The starting design is a nanobody that lies against a largely helical surface of its target, a plasmid stabilization system protein from Planctomycetaceae.

Target sequence: MKHFVNLLPDAERELTEIWLAADDRDAVTEAADRIEKALAHDPASFGESRGDGSRISFAPPLAVRFSVMVDDRRVDLGHFWQIADRSR

Starting nanobody sequence: QVQLVESGGGLVQAGGSLRLSCAASGIDFDLHSMAWYRQDPGKQRALVARILPSGFSFYDDSVKGRFTISRDNAKNTVHLQMNSLKPEDTAVYYCNAKEAGESPGYWGQGTQVTVSS

The two are predicted to dock like this:
């Protein structure tokens, strides 16, 4: 059962800014693609709950905060930020 | 079998527009990121634009504001609207389909775009 992945305005802006500034734009693109694929298939297994109904997950060089709208089969991506490879 | 078929290339004067299309079959289109790459003679293919399954799009700096990538998941097509064309946009343009974690993805045969000054 697939979920619709929806980038909210803040996430769109943040991902664009990260991508534009990246030394390795292909790595950012691949990470975003992996996040969308994982969230479309099984968002409840992706990342860790944060106690406020949101979840956080990592696909270096990206991190994402998202919420799962189970009744709508939708995942809303709220924020992206960049993580450094060495700071695992 | 997987097929990606490009169309819409041709000869156009500088300042003009073209709309490239790519029809995909044999893949789960909703799961693939779609892209347009270009190849200049003697060079490797370079990313022009990519669109994720969600519709989020990335553009090379040289085409941002002039080109728009879009996808129609109902028709399994991806498009590149190319406006304000410049002679340096002359290249062979390739459609690419990629599922994350799958390498190398799939490629079309390419369509020539020629922009005269």
């Amino acid at each position: 059962m697939k979920h619709f992945v929806n980038l909210l305005p803040d996430a769109e802006r943040e991902l664009t800014e990260i991508w534009l500034a990246a030394d390795d734009r292909d790595a950012v693109t691949e990470a975003a693609d992996r996040i969308e694929k994982a969230l479309a298939h099984d968002p409840a297994s992706f990342g860790e709950s944060r106690g406020d109904g949101s979840r956080i997950s990592f696909a270096p060089p990206l991190a994402v905060r998202f919420s799962v709208m189970v009744d709508d089969r939708r995942v809303d991506l709220g924020h992206f930020w960049q993580i450094a490879d060495r700071s695992r | 079998q997987v097929q990606l078929v490009e169309s819409g290339g041709g000869l156009v004067q500088a300042g003009g527009s073209l709309r490239l299309s790519c029809a995909a079959s044999g893949i789960d289109f909703d799961l693939h990121s779609m892209a347009w790459y270009r190849q200049d003679p003697g060079k490797q293919r370079a990313l022009v634009a990519r669109i994720l399954p969600s519709g989020f799009s990335f553009y090379d700096d040289s085409v941002k504001g002039r080109f728009t990538i879009s996808r129609d998941n109902a028709k399994n097509t991806v498009h590149l609207q190319m406006n304000s064309l410049k002679p340096e946009d002359t290249a062979v343009y390739y459609c690419n389909a990629k599922e994350a974690g799958e390498s190398p993805g799939y490629w079309g045969q390419g369509t020539q775009v020629t922009v005269s000054s």

Residues are numbered sequentially along each chain, without an antibody numbering scheme. All structures and effects described here are computed, and none has been confirmed by experiment.

The nanobody's second binding loop, CDR2, supplies most of the nonpolar contact. Its Phe56 rests against target Leu7, Glu12, Leu15 and Thr16, and its Phe58 against target Leu15, Trp19 and Thr29. Polar contacts surround this patch, with CDR1 reaching target Lys2, Asp33 and His41, CDR3 meeting target Glu30 and Lys37, and framework Asp61 pairing with target Arg25. Each mutant is made from the best design so far, called the reference, and compared with it.

## Leucine 52 to arginine

When leucine 52 is changed to arginine, the predicted complex is much weaker. In the reference, this CDR2 leucine lies against Ala32 and Glu36 on a target helix. Arginine might seem a good partner for the glutamate, but the mutant cannot be placed reliably on the target. A long, charged side chain probably suits this spot less well than a compact, nonpolar one.

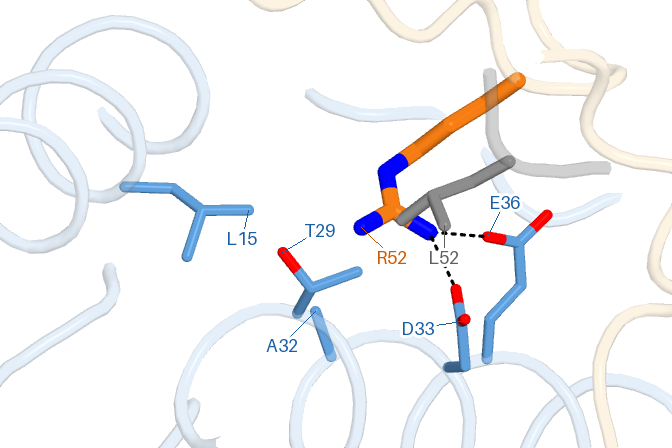
Leucine 52 to arginine near target Ala32, Asp33 and Glu36, with the old side chain gray, the new one orange and target residues blue. The close-ups each come from a single predicted structure, whose polar contacts are dashed; only those that persist from model to model count as bonds in the text.

## Leucine 52 to isoleucine

There is reason to expect that leucine 52 to isoleucine makes binding much weaker. Isoleucine has the same size and nonpolar character, yet no dependable binding arrangement emerges. It branches closer to the backbone, which suggests that the fit against target Ala32 and Glu36 depends on shape as well as hydrophobicity.

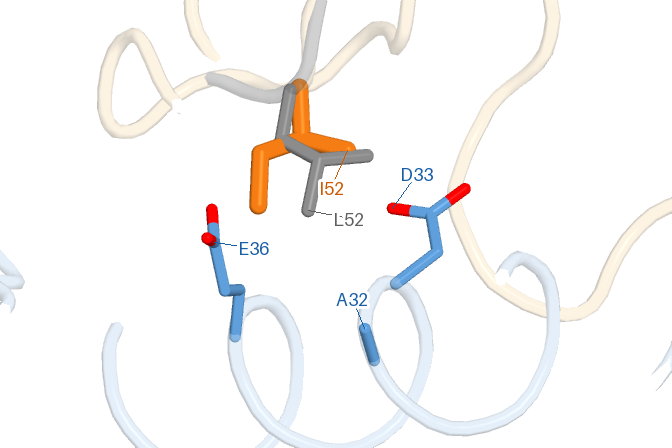
Leucine 52 to isoleucine, laid onto the reference pose beside target Ala32, Asp33 and Glu36.

## Serine 54 to tyrosine

For serine 54 to tyrosine, the predicted verdict is an impaired binder. Ser54 in CDR2 hydrogen-bonds to target Glu36, with both backbone and side-chain bonding involved. The mutant's position on the target is uncertain. Tyrosine keeps a hydroxyl but holds it at the far end of a ring, probably too distant to reproduce this short-range bonding.

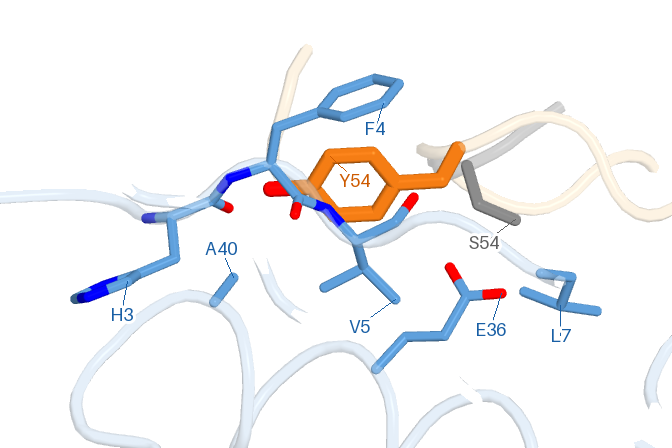
Serine 54 to tyrosine, laid onto the reference pose near target Val5, Leu7 and Glu36.

## Aspartate 28 to asparagine

The computed outcome of aspartate 28 to asparagine is a large loss in target engagement. Asp28 in CDR1 forms a salt bridge with Lys2, in a loop of the target. Asparagine is similar in size but neutral, and the mutant has no well-defined pose. The charge may matter in this particular reference, where no other binder acid pairs with that lysine.

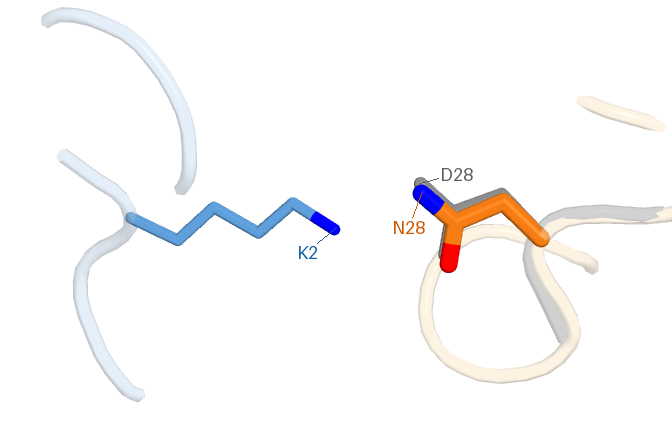
Aspartate 28 to asparagine, laid onto the reference pose beside target Lys2.

## Leucine 31 to tyrosine

If we change leucine 31 to tyrosine, we see looser predicted binding. Leu31 in CDR1 leans against target Lys2 and His41. With tyrosine, the prediction does not settle on a trustworthy complex. The larger ring may be awkward to accommodate, and it brings no charge to complement the lysine.

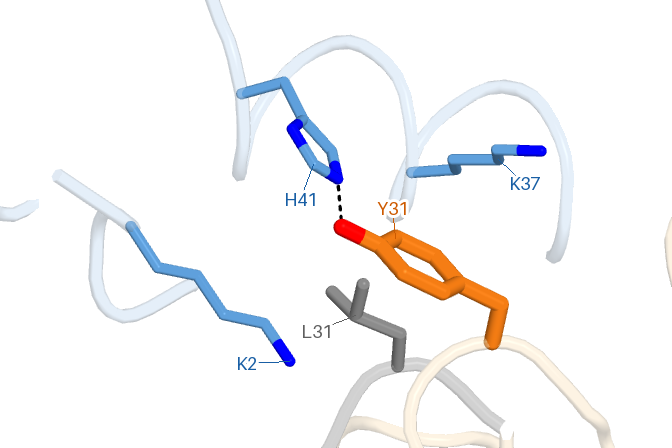
Leucine 31 to tyrosine, with target Lys2, Lys37 and His41.

## Aspartate 28 to glutamate

When aspartate 28 is changed to glutamate, the modelled complex is about as tight as before. Glu28 retains the salt bridge with target Lys2, and the flexible lysine presumably adjusts to the extra length. With no gain, the starting design remains the reference.

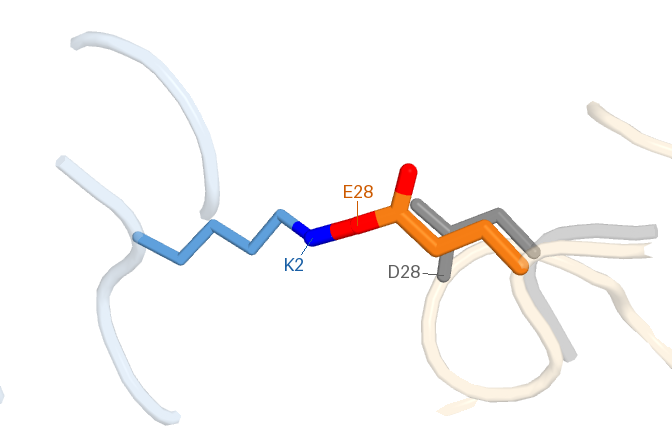
Aspartate 28 to glutamate, with target Lys2.

## Leucine 31 to proline

We can expect leucine 31 to proline to make binding much weaker. The mutant has no reliable placement, so nothing can be seen to replace leucine's contacts with target Lys2 and His41. Proline has little reach, restricts the backbone and lacks an amide hydrogen, any of which could disturb this part of CDR1.

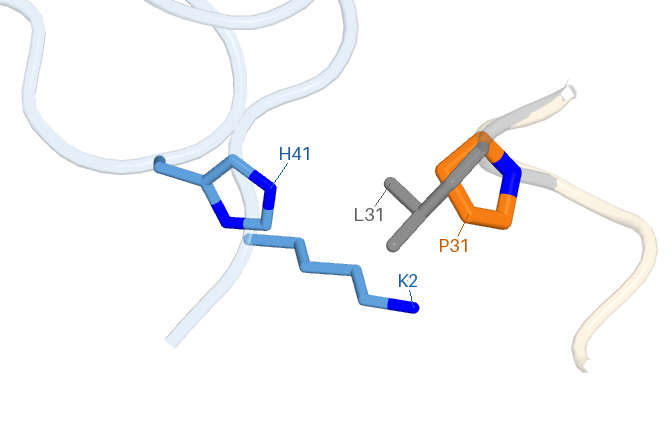
Leucine 31 to proline, laid onto the reference pose near target Lys2 and His41.

## Leucine 31 to alanine

For leucine 31 to alanine, the computed verdict is a severely impaired binder. Again the binding arrangement is uncertain. Alanine places few demands on the backbone, so the likelier problem is that it gives up leucine's contact with target Lys2 and His41 and offers no polar interaction in exchange.

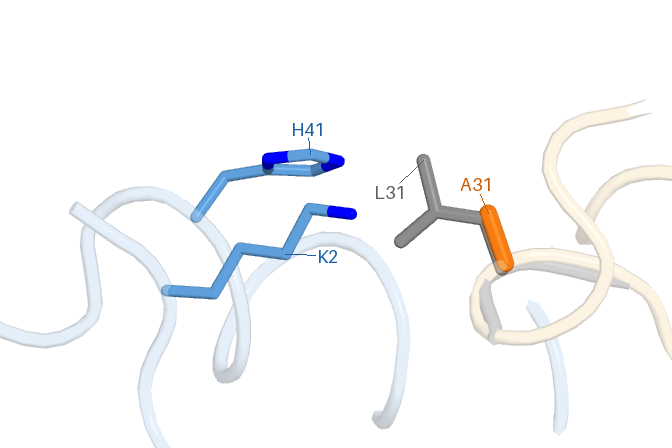
Leucine 31 to alanine, laid onto the reference pose near target Lys2 and His41.

## Leucine 31 to aspartate

The predicted outcome of leucine 31 to aspartate is an improvement in target engagement. Where leucine simply rested against its neighbors, Asp31 forms a salt bridge with target Lys2 and a hydrogen bond with target His41. A carboxylate complements both, which plausibly explains why it succeeds where tyrosine, proline and alanine do not. This mutant becomes the reference, and Asp31 is carried forward.

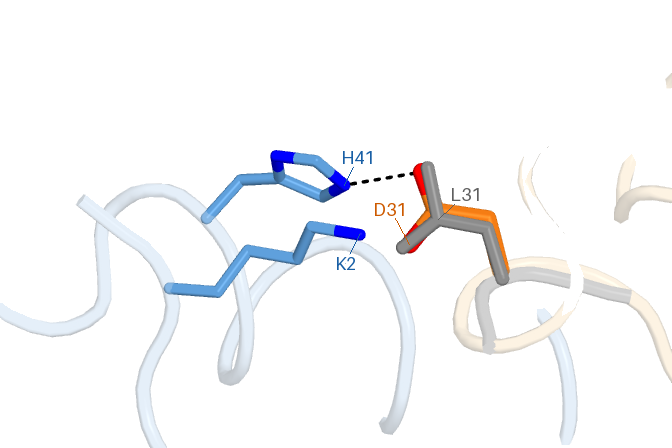
Leucine 31 to aspartate, with target Lys2 and His41.

## Leucine 52 to tyrosine

If we change leucine 52 to tyrosine, we see far looser binding in the model. Leu52 still contacts target Ala32 and Glu36 in the new reference, whereas the mutant finds no convincing position. A broad, rigid ring may be too bulky to sit so close to the helix.

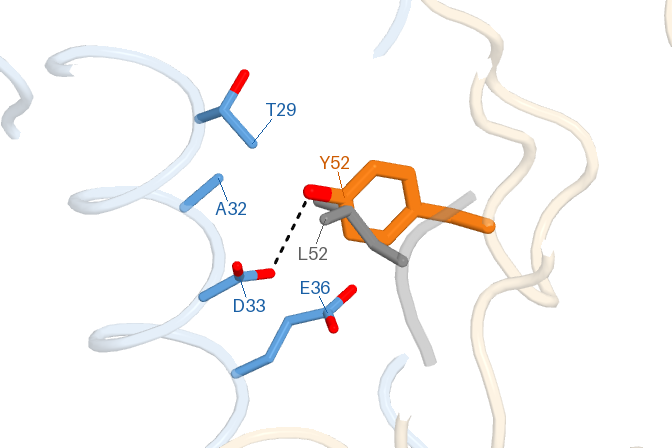
Leucine 52 to tyrosine, with target Thr29, Ala32, Asp33 and Glu36.

## Leucine 52 to histidine

When leucine 52 is changed to histidine, the computed complex is much weaker. Histidine is smaller than tyrosine and could in principle hydrogen-bond to target Glu36, but no credible pose results. Taken with arginine, isoleucine and tyrosine, it suggests that the surface around target Ala32 favors leucine's particular nonpolar shape.

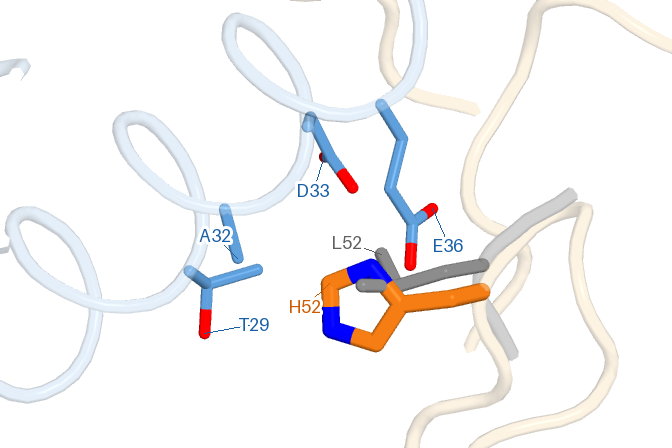
Leucine 52 to histidine, with target Thr29, Ala32, Asp33 and Glu36.

## Alanine 100 to valine

There are grounds to expect that alanine 100 to valine greatly weakens binding. Ala100 in CDR3 nestles among target Asp33, Arg34 and Lys37. The valine mutant cannot be positioned with confidence. Its additional methyl groups may push the loop away from the helix, endangering the neighboring salt bridges and backbone hydrogen bonds.

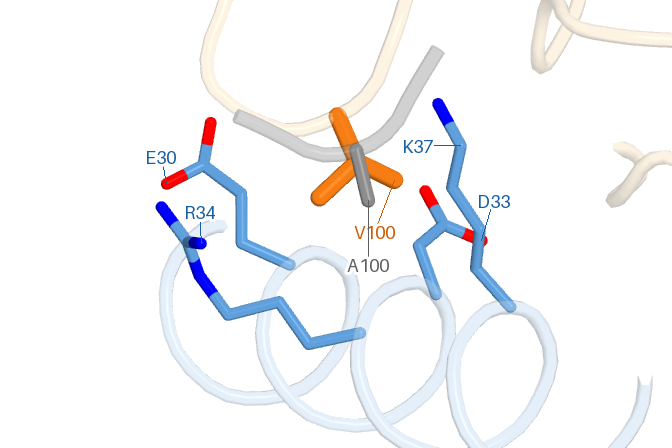
Alanine 100 to valine, with target Glu30, Asp33, Arg34 and Lys37.

## Serine 54 to asparagine

For serine 54 to asparagine, the modelled verdict is a badly impaired binder. In the current reference, Ser54 touches Val5 on a target strand while keeping its hydrogen bonds to target Glu36. Asparagine can also donate hydrogen bonds, yet it leaves the pose unresolved. Since tyrosine is also unfavorable, the site probably needs serine's short reach, although size alone does not explain why asparagine fares so poorly.

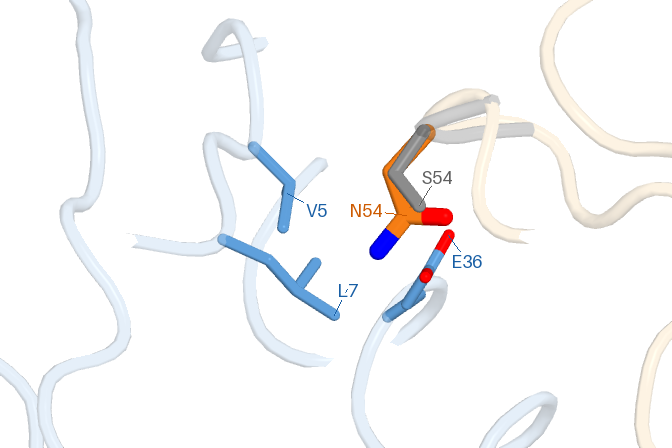
Serine 54 to asparagine, laid onto the reference pose near target Val5, Leu7 and Glu36.

## Tyrosine 59 to valine

The predicted outcome of tyrosine 59 to valine is a large improvement in target engagement. At this CDR2 position, both old and new side chains only graze target Trp19, so direct contact does not explain the gain. Elsewhere, binder Asp60 acquires a salt bridge with target Arg25, while binder Asp31 loses its hydrogen bond to target His41. Replacing the ring may let the adjacent segment settle closer to the arginine. This mutant, carrying Asp31 and Val59, becomes the reference.

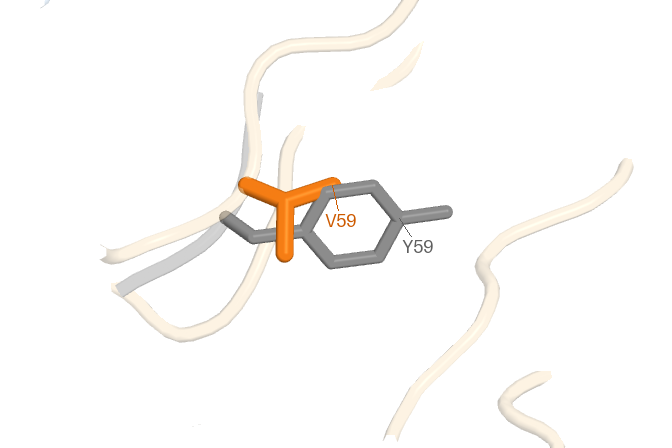
Tyrosine 59 to valine, with no target residue close enough to be drawn.

## Serine 33 to lysine

If we change serine 33 to lysine, we see looser predicted binding. In this reference, Ser33 in CDR1 makes only marginal contact with target Asp33. Lysine forms a salt bridge with target Glu30, but the nanobody shifts. Binder Arg50 gains a salt bridge with target Asp26, and binder Ser54 and Phe56 come to rest against target Glu36.

Meanwhile, binder Leu52 loses contact with that glutamate, and Ser54 loses both its backbone hydrogen bond to it and its contact with target Val5. The new charge pairs apparently do not repay the disruption of CDR2.

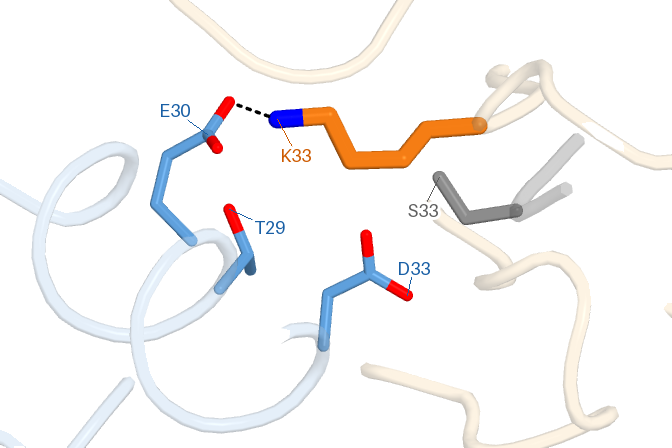
Serine 33 to lysine, with target Thr29, Glu30 and Asp33.

## Aspartate 28 to phenylalanine

When aspartate 28 is changed to phenylalanine, the predicted complex is essentially no different in strength. By now, Asp28 only brushes target Lys2, and Phe28 makes no consistent contact with the target, so there seems to be little to lose. The contrast with asparagine in the starting design suggests that a position's importance depends on the rest of the binder. The mutation is not kept.

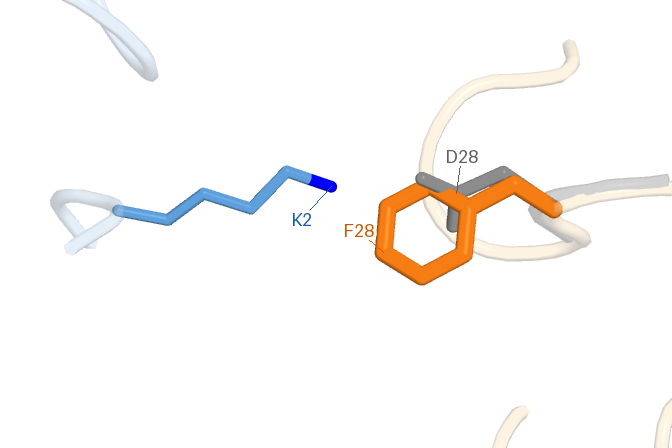
Aspartate 28 to phenylalanine, with target Lys2.

## The resulting design and its target

The best design overall combines leucine 31 to aspartate with tyrosine 59 to valine. Its interface is modelled with confidence, and its predicted binding is far better than that of the starting design.

Final nanobody sequence: QVQLVESGGGLVQAGGSLRLSCAASGIDFDDHSMAWYRQDPGKQRALVARILPSGFSFVDDSVKGRFTISRDNAKNTVHLQMNSLKPEDTAVYYCNAKEAGESPGYWGQGTQVTVSS

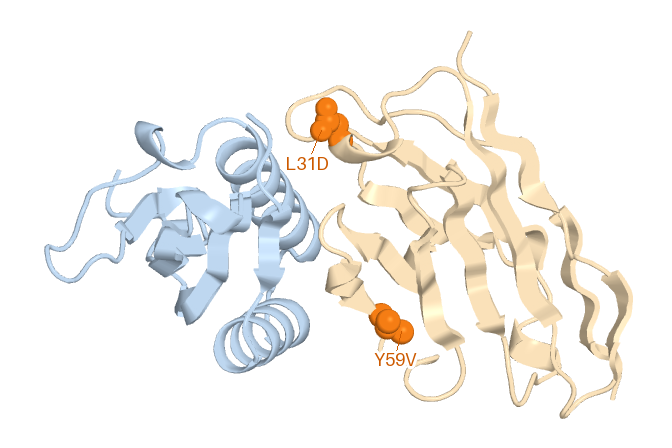
The whole final complex, with the target pale blue, the binder pale orange and the changed side chains, Asp31 and Val59, as orange spheres.

The predictions favor a binder that covers the target's patch around Leu7, Leu15, Trp19 and Thr29 with nonpolar side chains, here Phe56, Phe58 and framework Leu47, although these were not varied. Close to the helix bearing target Ala32 to Lys37, they favor an exact fit: leucine at binder position 52, serine at 54 to bond with target Glu36, and a small alanine at 100.

Around this core, the modelled interface uses complementary charges. Binder Asp60 and Asp61 pair with target Arg25, binder Lys98 with target Glu30, and binder Glu99 with target Lys37. Valine is preferred to tyrosine at binder position 59, probably for an indirect reason. Aspartate is the favored residue tried at 31, although neither it nor Asp28 is a main contact in the final complex.

The changes the predictions disfavor are added bulk or altered shape at binder positions 52, 54 and 100, and a long side chain such as lysine at 33, whose new salt bridge comes at the cost of the CDR2 fit.